# Substitutions in a minibinder against ribonuclease VapC

The target is VapC, a bacterial ribonuclease from a family known as the toxins of toxin-antitoxin systems. The site is a mostly helical surface with an adjoining loop, and it mixes nonpolar, polar and charged side chains. The binder has 63 residues.

Target sequence: MYLLDTNIISDTRRPERTNSGLQQWLADKDPAAFYTSAIVMMELERGVLGIERKDQAQGAILRQWLEDTVKPAFSGRILPIDEATAEICAALHIPDRSPENDAWIAATAKQHRLILVTRNTADFERTGVKLFNPFTD

Starting binder: MITFFDLLDLIAAFFREYGDTSEEARAKLKAELVEKYGGKRPAKVRKDFDAAWDLQRERFLAQ

Modelled complex:
Amino acid sequence: MYLLDTNIISDTRRPERTNSGLQQWLADKDPAAFYTSAIVMMELERGVLGIERKDQAQGAILRQWLEDTVKPAFSGRILPIDEATAEICAALHIPDRSPENDAWIAATAKQHRLILVTRNTADFERTGVKLFNPFTD
Amino acid sequence: MITFFDLLDLIAAFFREYGDTSEEARAKLKAELVEKYGGKRPAKVRKDFDAAWDLQRERFLAQ
Repeated sequence: MYLLDTNIISDTRRPERTNSGLQQWLADKDPAAFYTSAIVMMELERGVLGIERKDQAQGAILRQWLEDTVKPAFSGRILPIDEATAEICAALHIPDRSPENDAWIAATAKQHRLILVTRNTADFERTGVKLFNPFTD
Repeated sequence: MITFFDLLDLIAAFFREYGDTSEEARAKLKAELVEKYGGKRPAKVRKDFDAAWDLQRERFLAQ
């Protein structure tokens, strides 16, 4: 069971550039094993809103992808933040603060015993979350 | 190798263009995509297509 981060989901839109490890890994796995988090969805929505402000044509393409492809792909598997998430997330800021959204994403993965799938495993090493990078592994 | 995300995108585009959620359209599109993209794993692509079709159909009809 896997939690896909923002950059992994974004890479699914342009598969020809990720056709090495990520494309093969995604094609081989049962799609019912793919989860994400409310924080990842917020980051995706924020990115689409930003593009919609600056480039209406490209923004419409990204909006369609987010609504028609991403959201259905994770239907029932977009994990919320709750009290248990908050307790785990708080511990990730001790002794040193972490980037906020990364800490929430890692805490969600830890709460549900999911493997965090990310290109940037170094960003999460100190969290103790299980990690997988489909581009190098 | 075609992914589940690719299948969702293709089926969403099909529904946007044709609006045809019939079992005849399902069977025809499924056969076409499996022939074109099935490669070494056509059974997996058939299974993933069925899941992707059901999700997109439920969503399309709810609108």

All structures and effects on binding described here are computed rather than measured, and rest on how a structure prediction rates the interface. Each variant is compared with the parent sequence, the best design up to that point.

## D6Q

What happens when Asp6, in the binder's first helix, becomes glutamine?

Result: The variant is predicted to bind better. Gln6 keeps the hydrogen bond to target Gln23 and also rests against target Pro15. The longer, neutral side chain probably suits that nonpolar ring better than aspartate does. D6Q is carried forward.

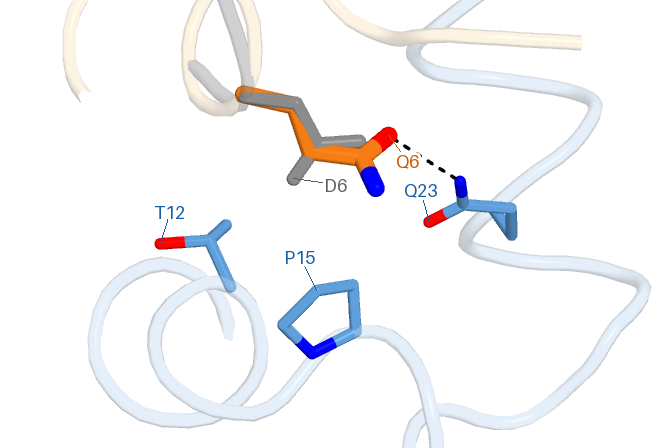
D6Q, with the old side chain in gray, the new one in orange, and target Thr12, Pro15 and Gln23 in blue. Dashes in these pictures mark polar contacts in a single prediction; a bond that most other predictions lack is treated as absent in the text.

## D48E

Does it matter if Asp48, in the binder's third helix, is lengthened to glutamate?

Result: Predicted affinity is essentially unchanged. Either acid lies against target Pro31. Binder Arg41 and Lys44 lose some contact with target Asp28, and binder Phe5 leaves target Phe34, at no evident cost. Asp48 stays.

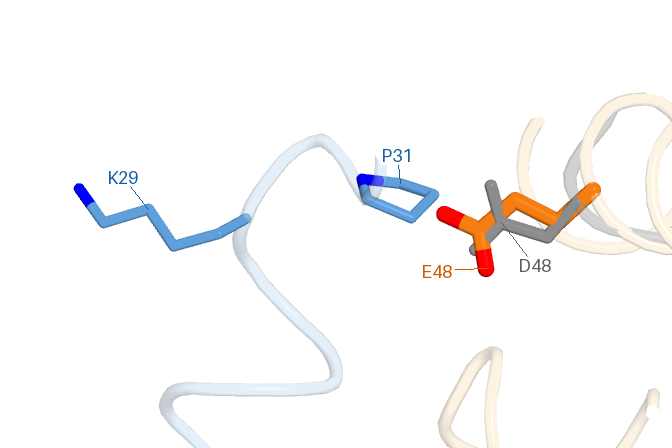
D48E with target Lys29 and Pro31.

## D9F

How does phenylalanine fare in place of Asp9 in the binder's first helix?

Result: The prediction is about level. The hydrogen bond to target Thr69 disappears and the ring only grazes that residue, which suggests the bond contributes little overall. Asp9 is retained.

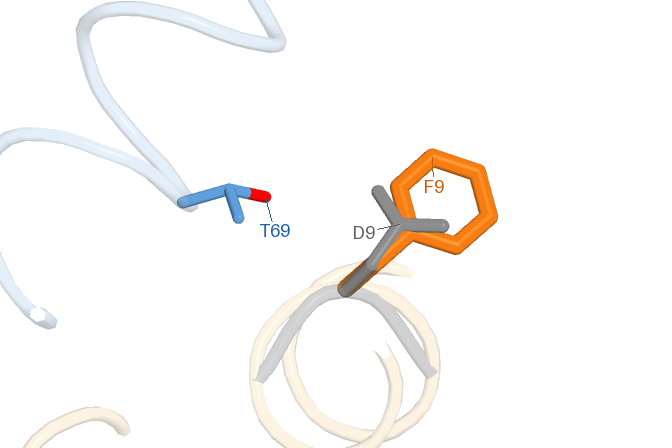
D9F with target Thr69.

## L55A

What follows from trimming Leu55, in the binder's third helix, to alanine?

Result: Predicted affinity increases. Leucine only brushes target Pro72 and Ser75, and alanine brushes just Pro72. Elsewhere, binder Phe4, Asp9 and Gln56 gain packing against target Ala73, Thr69 and Pro72, respectively, so the helices may settle more snugly. L55A joins D6Q in the parent sequence.

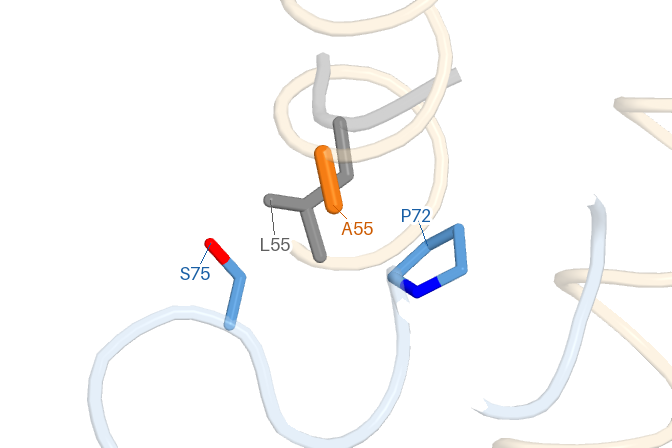
L55A with target Pro72 and Ser75.

## F5V and R16M

What if the binder's first helix takes valine for Phe5 and methionine for Arg16?

Result: The variant is predicted to bind far worse and cannot be placed reliably on the target. In the parent sequence, Phe5 nestles among target Thr12, Leu26, Ala73 and Phe74, while Arg16 lies against target Gln64 and forms a salt bridge with Asp68. Ring and charge go together, so this variant cannot apportion the loss.

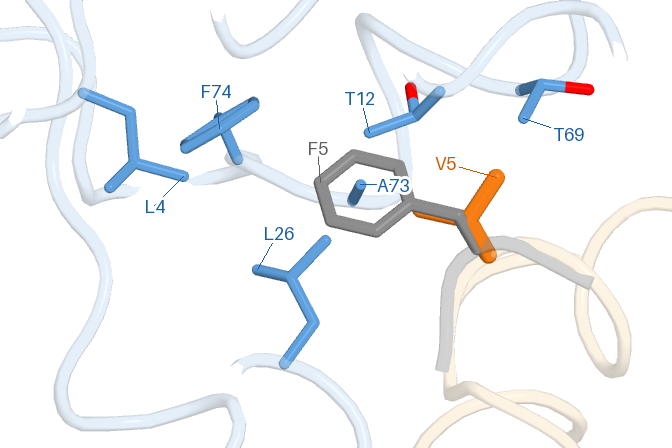
F5V with target Leu4, Thr12, Leu26, Thr69, Ala73 and Phe74.

## I2F

How does the binder respond to phenylalanine at Ile2, in its N-terminal loop?

Result: It underperforms in silico. Isoleucine skims target Gln23 and Ala27, and phenylalanine skims only Ala27. Such faint contacts do not explain the decline.

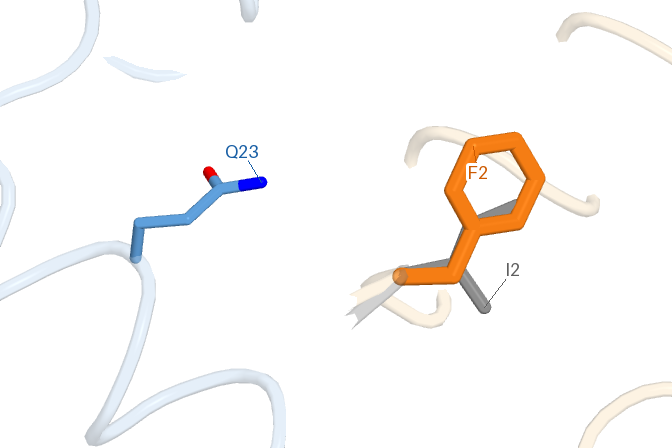
I2F with target Gln23.

## F5H and R59Y

What is the effect of histidine at binder Phe5 together with tyrosine at Arg59, in the third helix?

Result: Predicted affinity decreases sharply, and no dependable bound arrangement emerges. Histidine brings a polar ring to a largely nonpolar patch. Tyrosine cannot reproduce the salt bridge from Arg59 to target Asp68, and that arginine also contacts target Pro72 and the Glu67 backbone. Either substitution could be responsible.

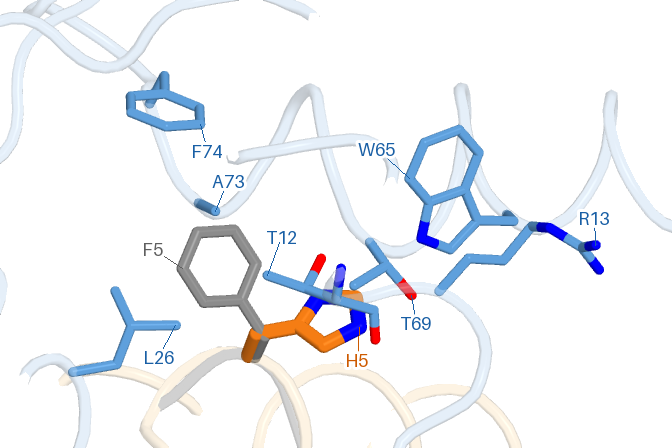
F5H laid onto the parent sequence's pose, with target residues including Thr12, Leu26, Ala73 and Phe74.

## D48L

What does a nonpolar leucine do in place of binder Asp48?

Result: It comes out behind in the prediction. Leu48 still meets target Pro31, but binder Lys44 trades its hydrogen bonds to the backbone of target Ala27 and Lys29 for bonding to that of Asp28. Added packing elsewhere does not compensate. Since glutamate is tolerated here, an acid may help position Lys44, a helical turn away.

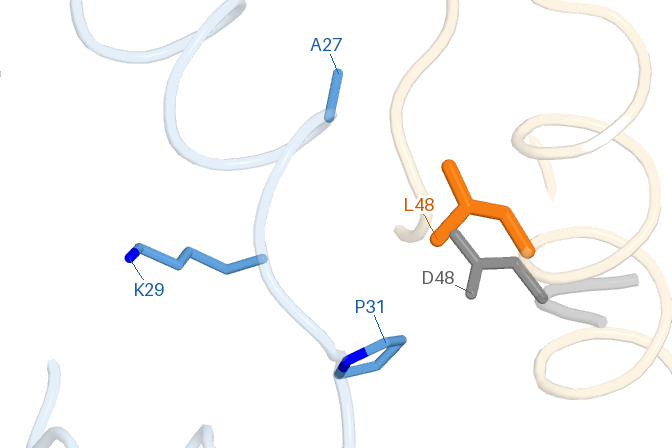
D48L with target Ala27, Lys29 and Pro31.

## I2E

What happens when binder Ile2 becomes a charged glutamate?

Result: The substitution is computed to be strongly unfavorable, leaving the binder's placement uncertain. The light contacts of Ile2 with target Gln23 and Ala27 do not account for this. With phenylalanine also behind, isoleucine's branched, nonpolar shape may help organize the binder's N-terminus.

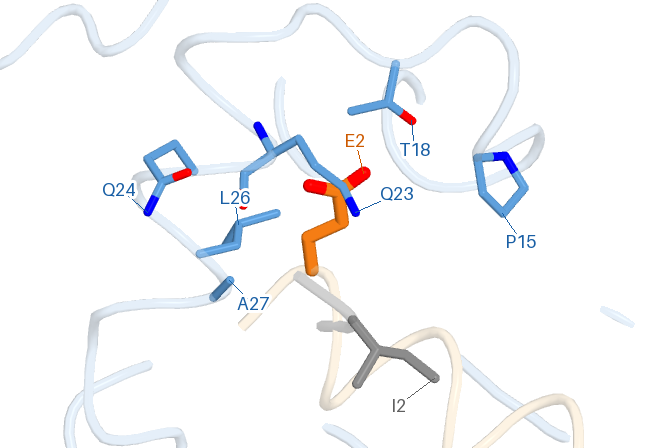
I2E laid onto the parent sequence's pose, with target residues including Gln23, Gln24 and Ala27.

## F5V

How does valine at binder Phe5 fare on its own?

Result: It falls far behind in the prediction. Where the ring fits against target Thr12, Leu26, Ala73 and Phe74, valine scarcely reaches Thr12, Thr69 and Ala73. Binder Phe4 also loses its packing against target Ala73. F5V alone is thus enough for a large loss, probably because valine is too short to fill the patch.

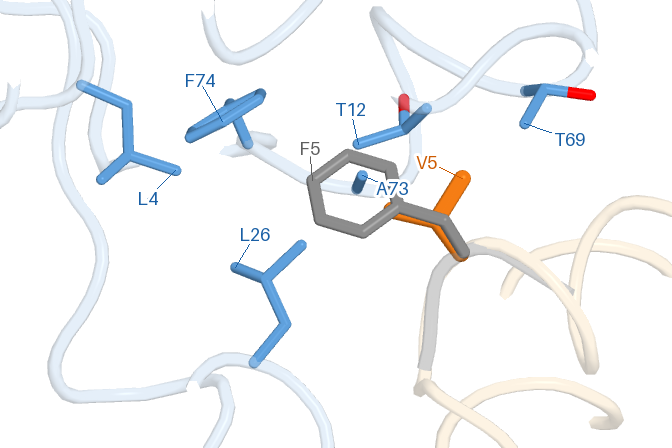
F5V with target Leu4, Thr12, Leu26, Thr69, Ala73 and Phe74.

## D9H

Does histidine at binder Asp9 make a difference?

Result: Predicted binding stays about the same. The hydrogen bond and packing with target Thr69 give way to a glancing contact. As with D9F, the bond appears dispensable, though the parent sequence keeps Asp9.

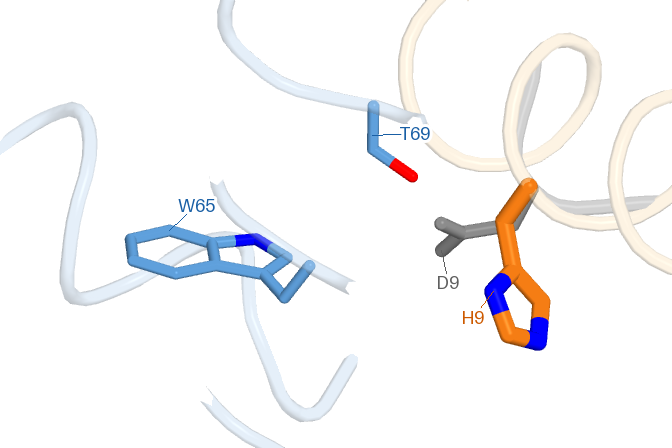
D9H with target Trp65 and Thr69.

## A55I

What if binder Ala55 grows to isoleucine?

Result: The variant roughly ties with the parent sequence in silico. Ile55 presses against target Pro72, while binder Gln56 and Asp9 lose their packing with target Pro72 and Thr69. These changes may cancel, and size alone evidently does not explain alanine's advantage over leucine. Ala55 stays.

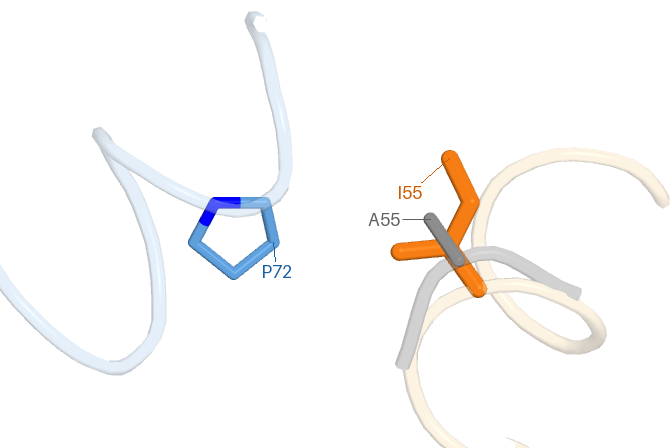
A55I with target Pro72.

## F5H and Q56E

What comes of pairing histidine at binder Phe5 with glutamate at Gln56, in the third helix?

Result: The pair is predicted to bind much worse, with no trustworthy model of the complex. In the parent sequence, Gln56 touches target Pro72 and hydrogen-bonds to the Asp68 backbone. Every variant lacking Phe5 suffers heavily, so disruption of its nonpolar contacts is the likelier cause, although F5H is not tested alone.

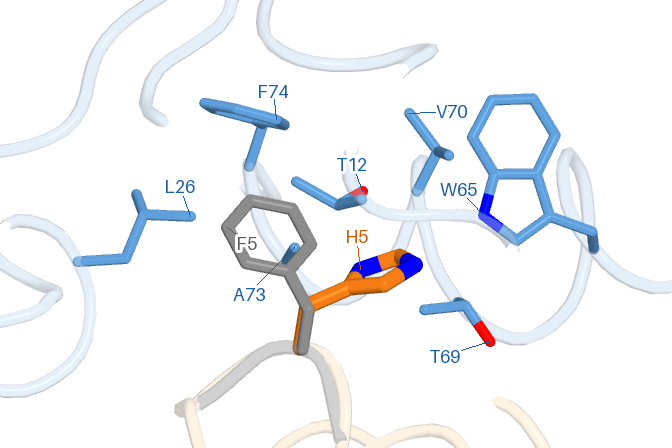
F5H laid onto the parent sequence's pose, with target residues including Thr12, Leu26, Ala73 and Phe74.

## A12K and R41V

How does the binder fare with lysine at Ala12, in its first helix, and valine at loop residue Arg41?

Result: It underperforms by a wide margin in silico. Lys12 leans on target Asp68, which alanine hardly reaches, but binder Arg16 loses its salt bridge to Asp68 and its packing with target Gln64. Val41 gives up the salt bridge to target Asp28 and finds no lasting contact. Lysine may displace Arg16, but the effects of the substitutions cannot be separated.

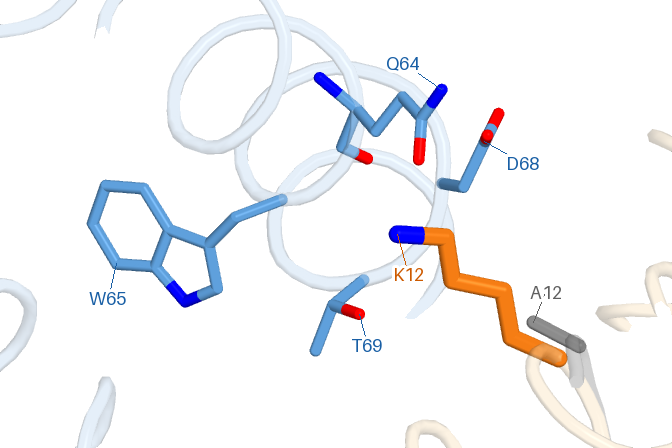
A12K with target Gln64, Trp65, Asp68 and Thr69.

## L8V and R16K

What do valine for Leu8 and lysine for Arg16 do in the binder's first helix?

Result: Predicted affinity decreases. Val8 keeps contact with target Ala73 but shifts from Pro72 to Thr69. Lys16 hydrogen-bonds to target Gln64 yet lacks the salt bridge to Asp68, so preserving a charge need not preserve its pairing. Either change may contribute.

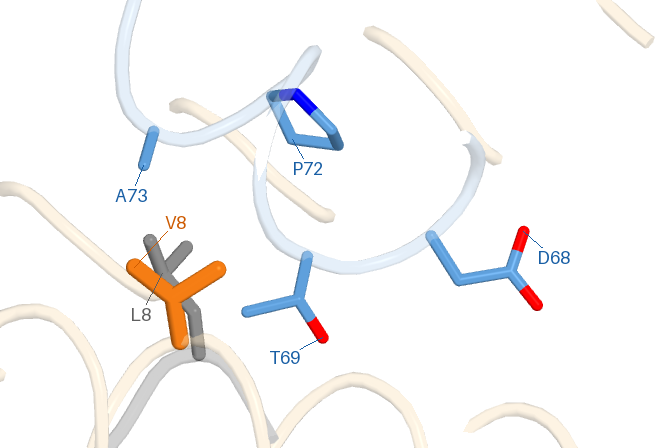
L8V with target Asp68, Thr69, Pro72 and Ala73.

## Q56E and R59H

What happens when the binder's third helix takes glutamate for Gln56 and histidine for Arg59?

Result: The variant comes out ahead in the prediction. Glu56 stays against target Pro72 but loses the hydrogen bond to the Asp68 backbone. His59 keeps arginine's contacts with target Pro72 and the Glu67 backbone, and replaces the Asp68 salt bridge with a hydrogen bond and packing. Binder Phe5 also regains target Phe34. The compact histidine ring may fit this surface well, but neither substitution can be credited alone. Both are carried forward.

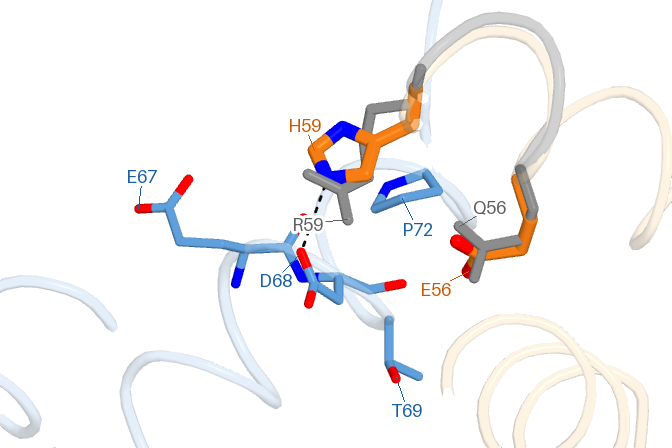
Q56E and R59H with target Glu67, Asp68, Thr69 and Pro72.

## D6Q, L55A, Q56E and R59H together

The best design carries these four substitutions. It is predicted to bind far better than the starting binder, and its interface is modelled with confidence.

Final sequence: MITFFQLLDLIAAFFREYGDTSEEARAKLKAELVEKYGGKRPAKVRKDFDAAWDAEREHFLAQ

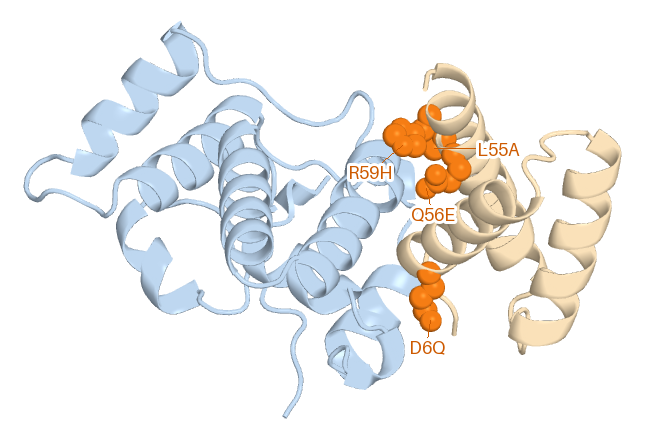
The final complex, with the target in pale blue, the binder in pale orange, and the side chains from D6Q, L55A, Q56E and R59H as orange spheres.

## What does VapC want from a binder?

The predictions favor a large nonpolar ring at binder position 5, where phenylalanine sits among target Thr12, Leu26, Phe34, Ala73 and Phe74, flanked by binder Phe4 and Leu8. Glutamine at position 6 extends the interface to target Pro15 while bonding to Gln23.

Around this core, they favor keeping binder Arg16 and Arg41 opposite target Asp68 and Asp28, although that evidence comes from paired substitutions. Near target Pro72, alanine or isoleucine suits binder position 55, and Glu56 with His59 is the preferred pair. Position 48 does best with an acid and position 2 with isoleucine, while position 9 accepts aspartate, phenylalanine or histidine.

The changes computed to be unfavorable are valine, and probably histidine, at position 5, phenylalanine or glutamate at position 2, leucine at position 48, and the pairs A12K with R41V and L8V with R16K.